Researcher: The target is a Pseudomonas methyl-accepting chemotaxis protein: MQQQYREVDQVATASQEMSVTAQDVARSAAQAADAARGADHATREGLEVIGKTTRAIEQLAGEMSASMEEVQRLTSSSEQIGSVLEVIRAIAEQTNLLALNAAIEAARAGEAGRGFAVVADEVRNLAQRTQSSVEEIRQVIERLQHGTREVVSSMYSSHRQAQGSVEQVELAVVALRRIGEAVSVITDMNLQIASAAEEQSSVAEEINRNVAAIRDVTESLSTQAQESAQVSQTLNRLASHQQGLMDQFKVAELV

The starting minibinder is: MSSEIKKLFEKDFEKSDKLIEKLDALLDRLSKNPENREILKSNRAGVKKLRKKWEDIKKKENS

Folding the sequences together gives this model.
């Protein structure tokens, strides 16, 4: 009887603690659900940004390819200018020689050739100045050709870097998809935890009800035991009184 | 399973395990009395079902 009272009290205490723990679990489940929703939203936004970034990089790579073609046309035009300059150089060289020959013939003609000599010298000067100008332009074209080759090389390097960046972005897509899958697992597990907390609360309530019933029965039995003891005491007094009367009748018969 | 989730629930899981084991043992002892056994029959089934439910969740967490 004393052992049962202690065990019933221990059950009531443990059941109450189980109910409090269920409330704590439910609170933790609500926090986890909110965190999972936040993580899911962030993951979806990240994938959206990555998609936009990929398209921008691909557009930049396309624009670089188009620019490389334009610079290559510039290279071709520079080569054409170089070819024209060689023709002009040859013309200026030929003009210089013609003027030289004319100056020699004017010198042979003595005073009669003085006018022609002046013109021949002037034409020679003009041819030499032309040759100098052509060489200056040729050096400008060489610098232009060097510069265009450097631009093409830099653009090719940048195009390769853009391709490498797309590959890096694809690795980020894979990582974000794995995070989304992990969030889904967490969400499912959280629902099961919330369900277990509800069951724990229900079990606690059932235990409390039935423990109260056991207490009521135990108290009723204790009351009945007290009444039985009082009835037994009354019966013992009555039996003792009856025995006394019977003993008086036995004495009277002996007579 | 995220270690943050494990930390959030770790204390609560341990408390629940201890309480469920304690209740299972106490209900078994009280059920040696036939009158108590009938009163507590559904409680003993409920505690065992609850214990299994928590064990299933722990298996998922560890896989």
């Amino acid at each position: 009887m004393q052992q049962q009272y202690r065990e019933v009290d221990q059950v009531a205490t443990a059941s109450q603690e189980m109910s409090v723990t269920a409330q704590d679990v439910a609170r933790s489940a609500a926090q986890a659900a909110d965190a999972a929703r936040g993580a899911d939203h962030a993951t979806r936004e990240g994938l959206e940004v990555i998609g936009k970034t990929t398209r921008a990089i691909e557009q930049l790579a396309g624009e670089m390819s188009a620019s490389m073609e334009e610079v290559q046309r510039l290279t071709s035009s520079s080569e054409q200018i170089g070819s024209v300059l060689e023709v002009i150089r040859a013309i200026a060289e030929q003009t210089n020689l013609l003027a030289l020959n004319a100056a020699i013939e004017a010198a042979r003609a003595g005073e009669a050739g003085r006018g022609f000599a002046v013109v021949a010298d002037e034409v020679r000067n003009l041819a030499q100045r032309t040759q100098s100008s052509v060489e200056e332009i040729r050096q400008v074209i060489e610098r232009l050709q060097h510069g265009t080759r450097e631009v093409v090389s830099s653009m090719y390097s940048s195009h390769r870097q853009a391709q490498g960046s797309v590959e890096q972005v694809e690795l980020a897509v894979v990582a974000l998809r794995r995070i989304g899958e992990a969030v889904s697992v967490i969400t499912d597990m959280n629902l099961q935890i919330a369900s277990a907390a509800e069951e724990q609360s229900s079990v606690a309530e059932e235990i409390n009800r039935n423990v109260a019933a056991i207490r009521d029965v135990t108290e009723s039995l204790s009351t009945q035991a007290q009444e039985s003891a009082q009835v037994s005491q009354t019966l013992n007094r009555l039996a003792s009184h009856q025995q006394g009367l019977m003993d008086q009748f036995k004495v009277a018969e002996l007579v | 399973m995220s270690s943050e989730i494990k930390k959030l629930f770790e204390k609560d899981f341990e408390k629940s395990d201890k309480l469920i084991e304690k209740l299972d043992a106490l209900l078994d002892r009280l059920s040696k009395n036939p009158e108590n056994r009938e009163i507590l029959k559904s409680n003993r089934a409920g505690v065992k079902k609850l214990r299994k439910k928590w064990e299933d969740i722990k298996k998922k967490e560890n896989s």

Where do they meet?

Modeller: The binder's two helices lie along a helical target surface, spanning Gln4 to Ala32 and Ile186 to Ile214. All structures and binding outcomes here are computed predictions, not measurements.

Researcher: Binder Phe13 rests against target Ile193. Is phenylalanine 13 to leucine a gain, a loss or neutral?

Modeller: A large predicted loss, with no reliable placement of the binder. The smaller leucine may leave a gap in the packing.

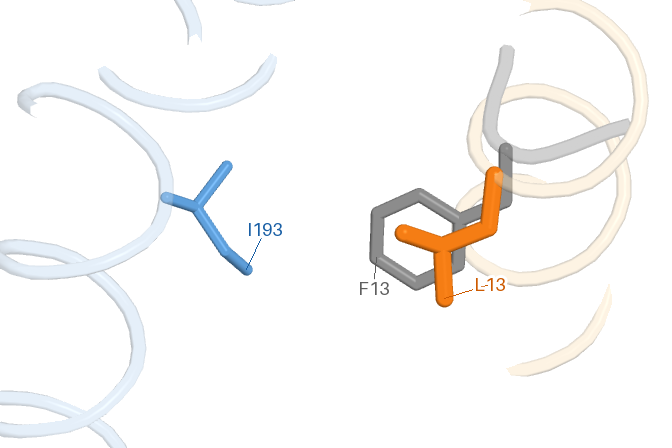
Phenylalanine 13 to leucine near target Ile193, with the old side chain gray, the new orange and the target residue blue. Only one of the repeated predictions is pictured each time, with dashes for its possible hydrogen bonds; the text goes by what most predictions agree on, which may be fewer bonds.

Researcher: Binder Ile39 touches target Asn210 and Ile214, and its backbone hydrogen-bonds to that asparagine. Is binding up, down or flat after isoleucine 39 to glutamine?

Modeller: Predicted to go far down. No convincing complex forms, perhaps because a polar amide covers target Ile214 poorly.

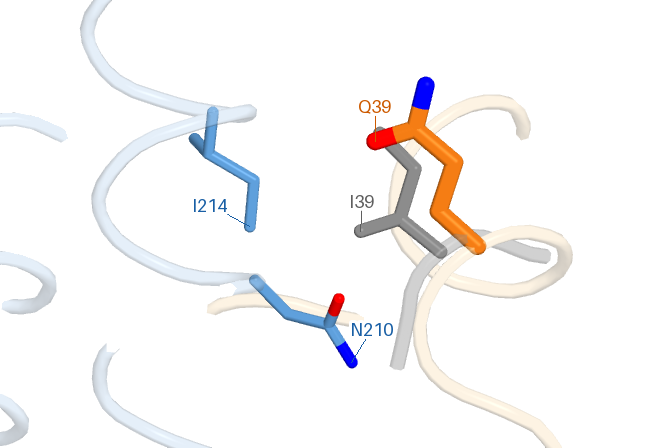
Isoleucine 39 to glutamine, with target Asn210 and Ile214.

Researcher: Binder Asp12 touches target Val25 near the like-charged Asp24, while binder Asp17 has no steady contact. What is your verdict on aspartate 12 to proline with aspartate 17 to glutamate?

Modeller: Neither help nor hindrance, as modelled. The proline grazes target Thr21, Val25 and Ser28, and the glutamate finds no lasting partner. Relief of charge repulsion might offset proline's cost to the helix.

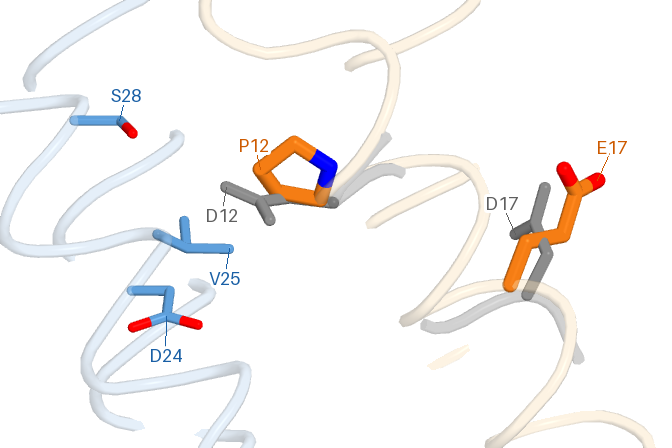
Aspartate 12 to proline and aspartate 17 to glutamate, with target Asp24, Val25 and Ser28.

Researcher: Binder Leu26 lies against target Gln10 and Val11, and binder Ile39 against target Asn210 and Ile214. Can I order leucine 26 to glutamate with isoleucine 39 to histidine without losing binding?

Modeller: No, predicted binding drops sharply, and the binder's position becomes uncertain. Both mutations put polar groups against hydrophobic surface, so either could be responsible.

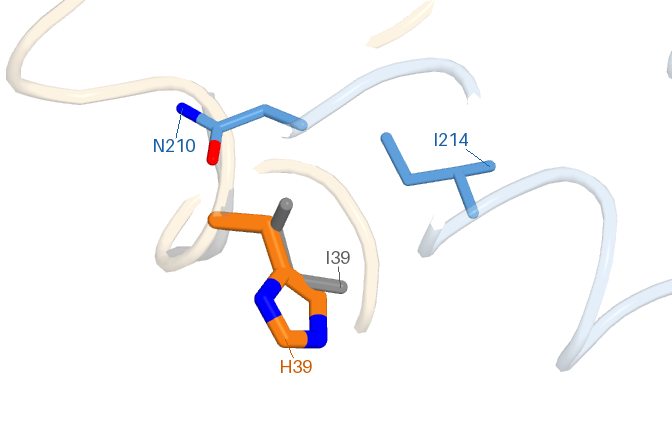
Isoleucine 39 to histidine, with target Asn210 and Ile214.

Researcher: Binder Ile20 just brushes target Met18, as binder Val47 does target Val203 and Ile207. How would you label isoleucine 20 to methionine with valine 47 to methionine?

Modeller: Neutral in the prediction. Binder Met20 still only skims target Met18, while binder Met47 settles against all three target residues. However, binder Ile5 and Leu19 lose packing, which may cancel the benefit.

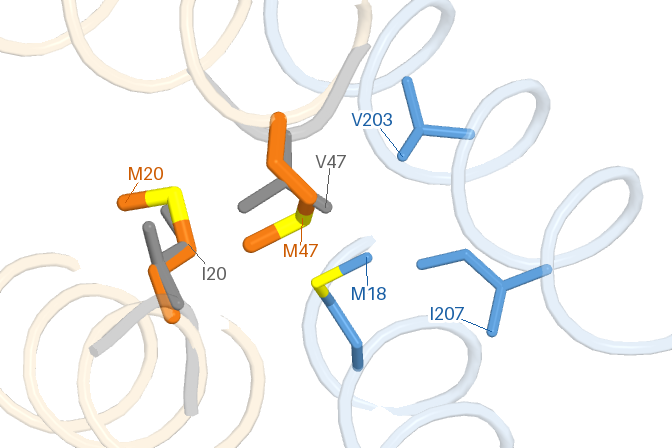
Valine 47 to methionine and isoleucine 20 to methionine, with target Met18, Val203 and Ile207.

Researcher: Near the end of the second helix, binder Glu61 leans on target Met189. Up, down or flat for glutamate 61 to methionine?

Modeller: Predicted binding goes up, and this candidate becomes the running best. The new methionine meets the same partner. An uncharged, flexible side chain probably suits that hydrophobic neighbour better than a carboxylate, which prefers water.

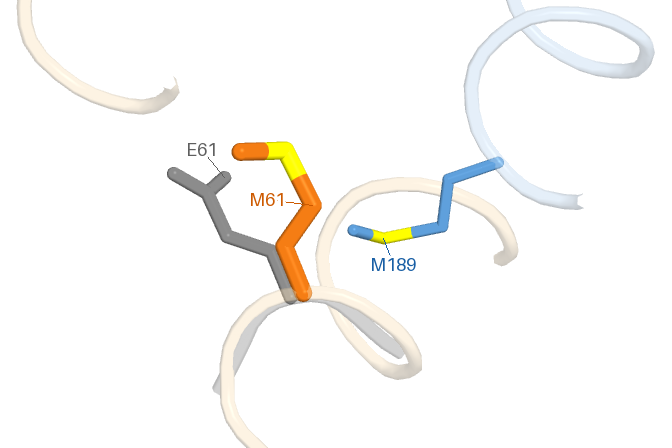
Glutamate 61 to methionine, with target Met189.

Researcher: Binder Lys49 hardly reaches target Glu199. Binder Lys53 hydrogen-bonds to target Ser195 and lies across it and Ala196. Does lysine 49 to leucine with lysine 53 to tyrosine help or hinder?

Modeller: It greatly hinders predicted binding, leaving no dependable arrangement. Removing two positive charges near target Glu199 may hurt, or the ring may fit badly. The two mutations' effects cannot be separated here.

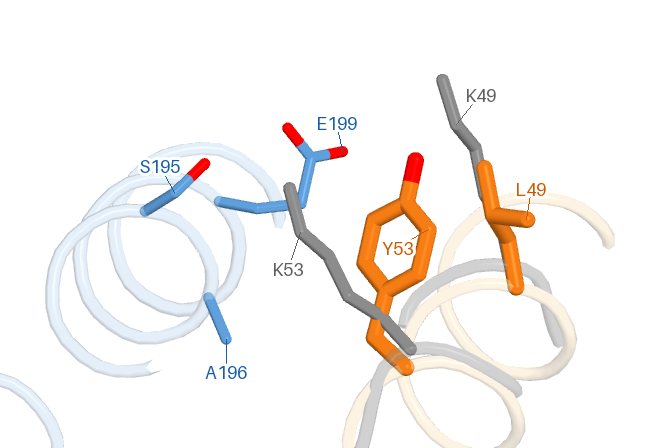
Lysine 53 to tyrosine and lysine 49 to leucine, with target Ser195, Ala196 and Glu199.

Researcher: So binder Asp12 remains by target Asp24 and Val25, and binder Lys53 by target Ser195 and Ala196. Is aspartate 12 to glutamine with lysine 53 to arginine safe to order?

Modeller: Yes, binding is expected to hold steady. The glutamine keeps target Val25 and hydrogen-bonds to Ser28. The arginine retains lysine's contacts and adds a salt bridge to target Glu199. Packing lost at binder Ile5, Trp54 and Ile57 may balance these additions, and the running best stands.

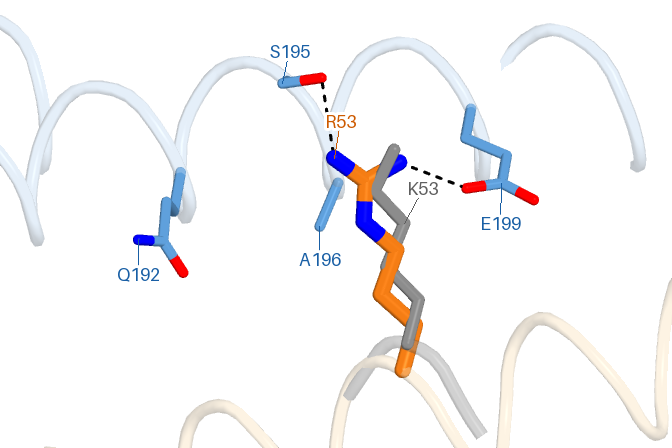
Lysine 53 to arginine, with target Gln192, Ser195, Ala196 and Glu199.

Researcher: Binder Ile20 has only its glancing contact with target Met18. Gain, loss or neutral for isoleucine 20 to phenylalanine?

Modeller: A predicted loss. The ring presses against target Met18, but binder Leu19 loses that contact. Binder Phe13 also leaves target Ile193, and binder Ser16 loses its hydrogen bond to target Gln200. The ring may be crowding its neighbours.

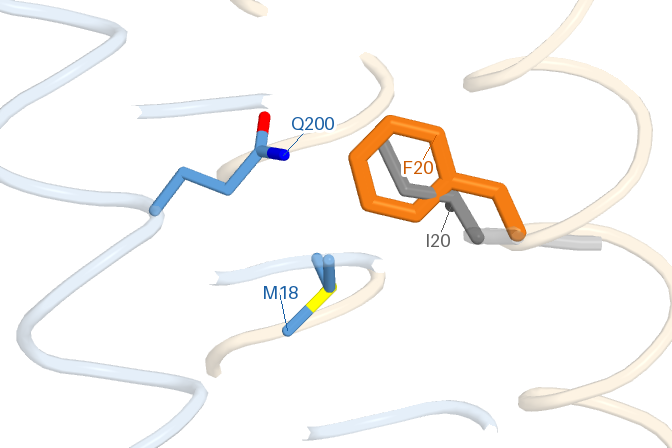
Isoleucine 20 to phenylalanine, with target Met18 and Gln200.

Researcher: Binder Leu19 covers target Ala14, Glu17 and Met18, beside the lightly engaged binder Ile20. Which way does binding move with leucine 19 to threonine plus isoleucine 20 to phenylalanine?

Modeller: Up, by prediction, and both mutations join the running best. The threonine touches target Ala14 and hydrogen-bonds to Glu17, while the ring takes target Met18. Since phenylalanine alone fares worse, threonine makes the difference in this pairing, perhaps by leaving it room. The binder's Phe13 and Ser16 contacts vanish here too, so their loss alone cannot explain the previous result.

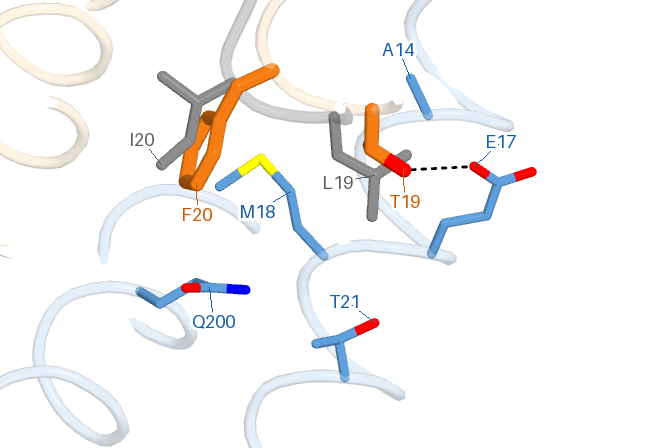
Leucine 19 to threonine and isoleucine 20 to phenylalanine, with target Ala14, Glu17 and Met18.

Researcher: Binder Leu27 now sits against target Val11. Your verdict on leucine 27 to tyrosine?

Modeller: A major hindrance to predicted binding. Tyrosine keeps that contact, but binder Leu23 loses target Ala14 and binder Trp54 loses target Val25, while contacts appear elsewhere. The bulky ring may shift the helices, though the contacts do not explain so large a drop.

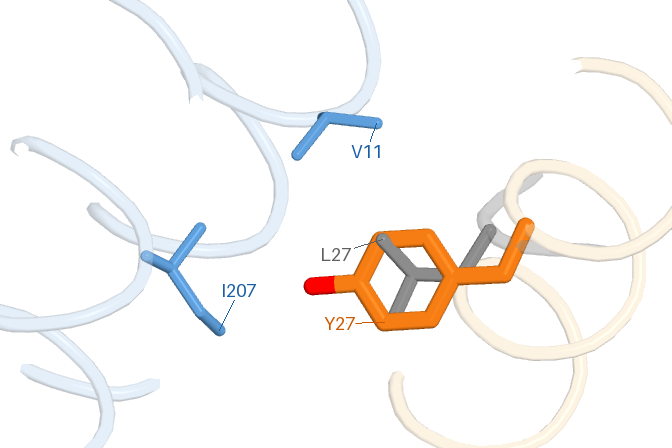
Leucine 27 to tyrosine, with target Val11 and Ile207.

Researcher: Binder Ile5 meets target Ile186, and binder Phe9 meets target Val25, Ser28, Ala29 and Ile193. Can I order isoleucine 5 to phenylalanine with phenylalanine 9 to tyrosine without sacrificing binding?

Modeller: Yes, binding is predicted to improve, and both carry forward. Binder Phe5 spreads over target Ile186, Met189 and Asn190. Binder Tyr9 keeps the old ring's packing and hydrogen-bonds to target Asn190 and the backbone of Ala29. Broader coverage and a well-placed hydroxyl may both contribute, but neither is tested alone.

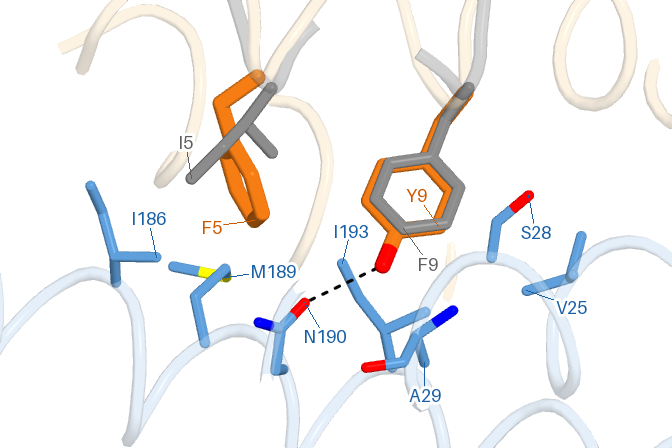
Phenylalanine 9 to tyrosine and isoleucine 5 to phenylalanine, with target Ala29, Ile186, Met189 and Asn190.

Researcher: Binder Lys49 skims target Glu199, and binder Lys60 now rests on target Met189. How do you label lysine 49 to histidine with lysine 60 to threonine?

Modeller: Neutral, as computed, so neither is kept. Histidine hydrogen-bonds to target Glu199, and threonine maintains the methionine contact. A bond at the interface's edge may add little because water competes for it.

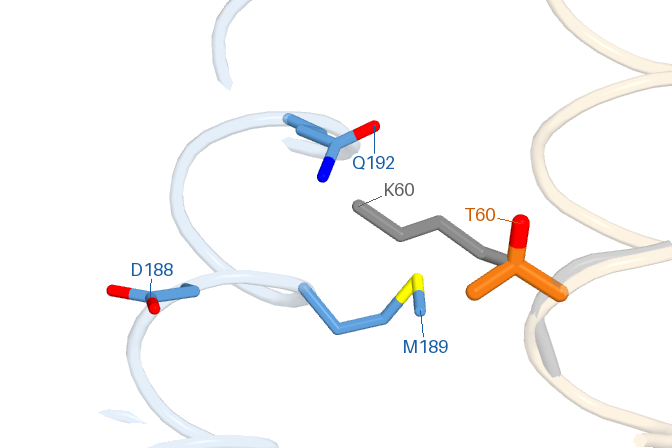
Lysine 60 to threonine, with target Asp188, Met189 and Gln192.

Researcher: And lysine 60 to leucine alone, at that same contact with target Met189: up, down or flat?

Modeller: Flat in the prediction. Leucine only brushes target Met189 and Gln192, suggesting that this position contributes little. Lysine stays.

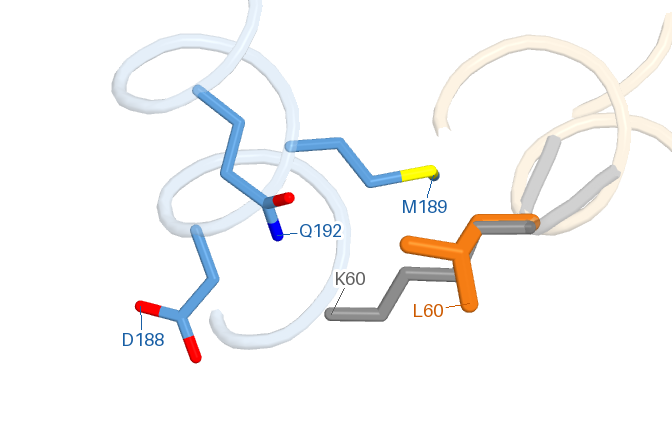
Lysine 60 to leucine, with target Asp188, Met189 and Gln192.

Researcher: Binder Asn36 hydrogen-bonds to target Gln4 and, like binder Leu40, touches target Ile214. Is asparagine 36 to tyrosine with leucine 40 to isoleucine a help, a hindrance or neither?

Modeller: Neither, really, for modelled binding. Tyrosine lies against target Gln4 and Ile214 and hydrogen-bonds to Thr218, while the new isoleucine scarcely reaches target Ile214. This looks like an even exchange of contacts.

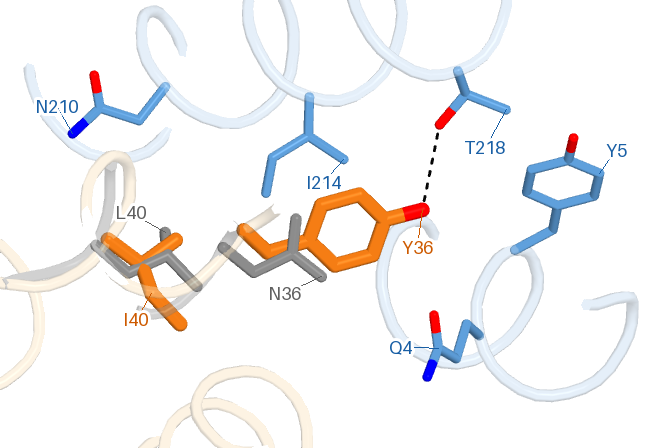
Asparagine 36 to tyrosine and leucine 40 to isoleucine, with target Gln4, Ile214 and Thr218.

Researcher: Binder Leu30 covers target Gln4, Glu7 and Val8, and binder Ile57 covers target Gln192 and Ile193. Can I safely order leucine 30 to serine with isoleucine 57 to arginine?

Modeller: No, predicted binding falls steeply, and no trustworthy pose emerges. Serine removes hydrophobic bulk at one end of the interface, and arginine brings charge to a nonpolar contact at the other. Either could account for it.

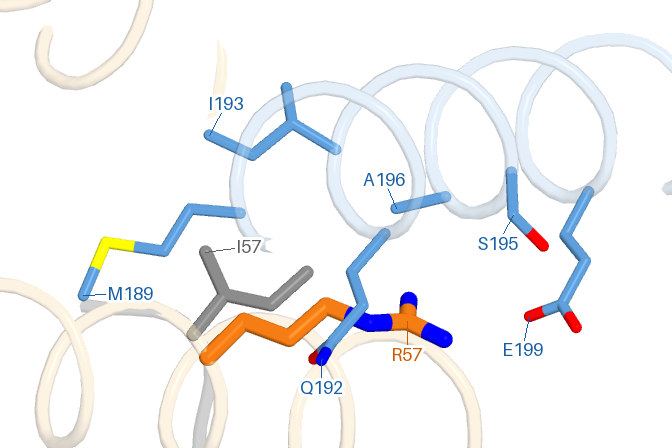
Isoleucine 57 to arginine, with target Met189, Gln192 and Ile193.

Researcher: Which candidate is best overall?

Modeller: The one combining binder Phe5, Tyr9, Thr19, Phe20 and Met61. Its predicted binding is far better than the start's, and its interface is confidently modelled. Its sequence is: MSSEFKKLYEKDFEKSDKTFEKLDALLDRLSKNPENREILKSNRAGVKKLRKKWEDIKKKMNS

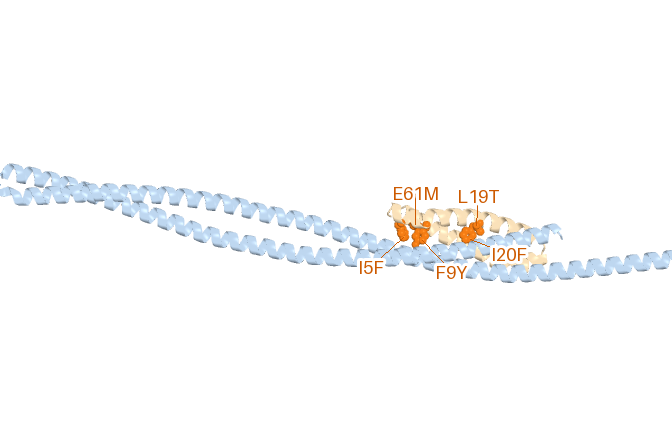
The whole final complex, with the target pale blue, the binder pale orange and side chains that differ from the start as orange spheres.

Researcher: What does this target want from a binder?

Modeller: The predictions favor hydrophobic coverage along both helices, edged with polar partners. At one end, that means binder Phe5 and Tyr9 together around target Ile186, Asn190 and Ala29, with binder Met61 on target Met189. In the middle, binder Phe20 suits target Met18 when paired with the small, polar binder Thr19.

They also favor keeping the binder's Phe13, Leu27 and Ile39, since replacing each alone is very costly. Paired mutations suggest, less firmly, keeping aliphatic side chains at binder positions 26, 30 and 57 and a positive charge at 53, near target Glu199. Binder positions 12 and 60 are more forgiving. The things to avoid in the binder are a polar residue at 39, tyrosine at 27, and Phe20 beside Leu19.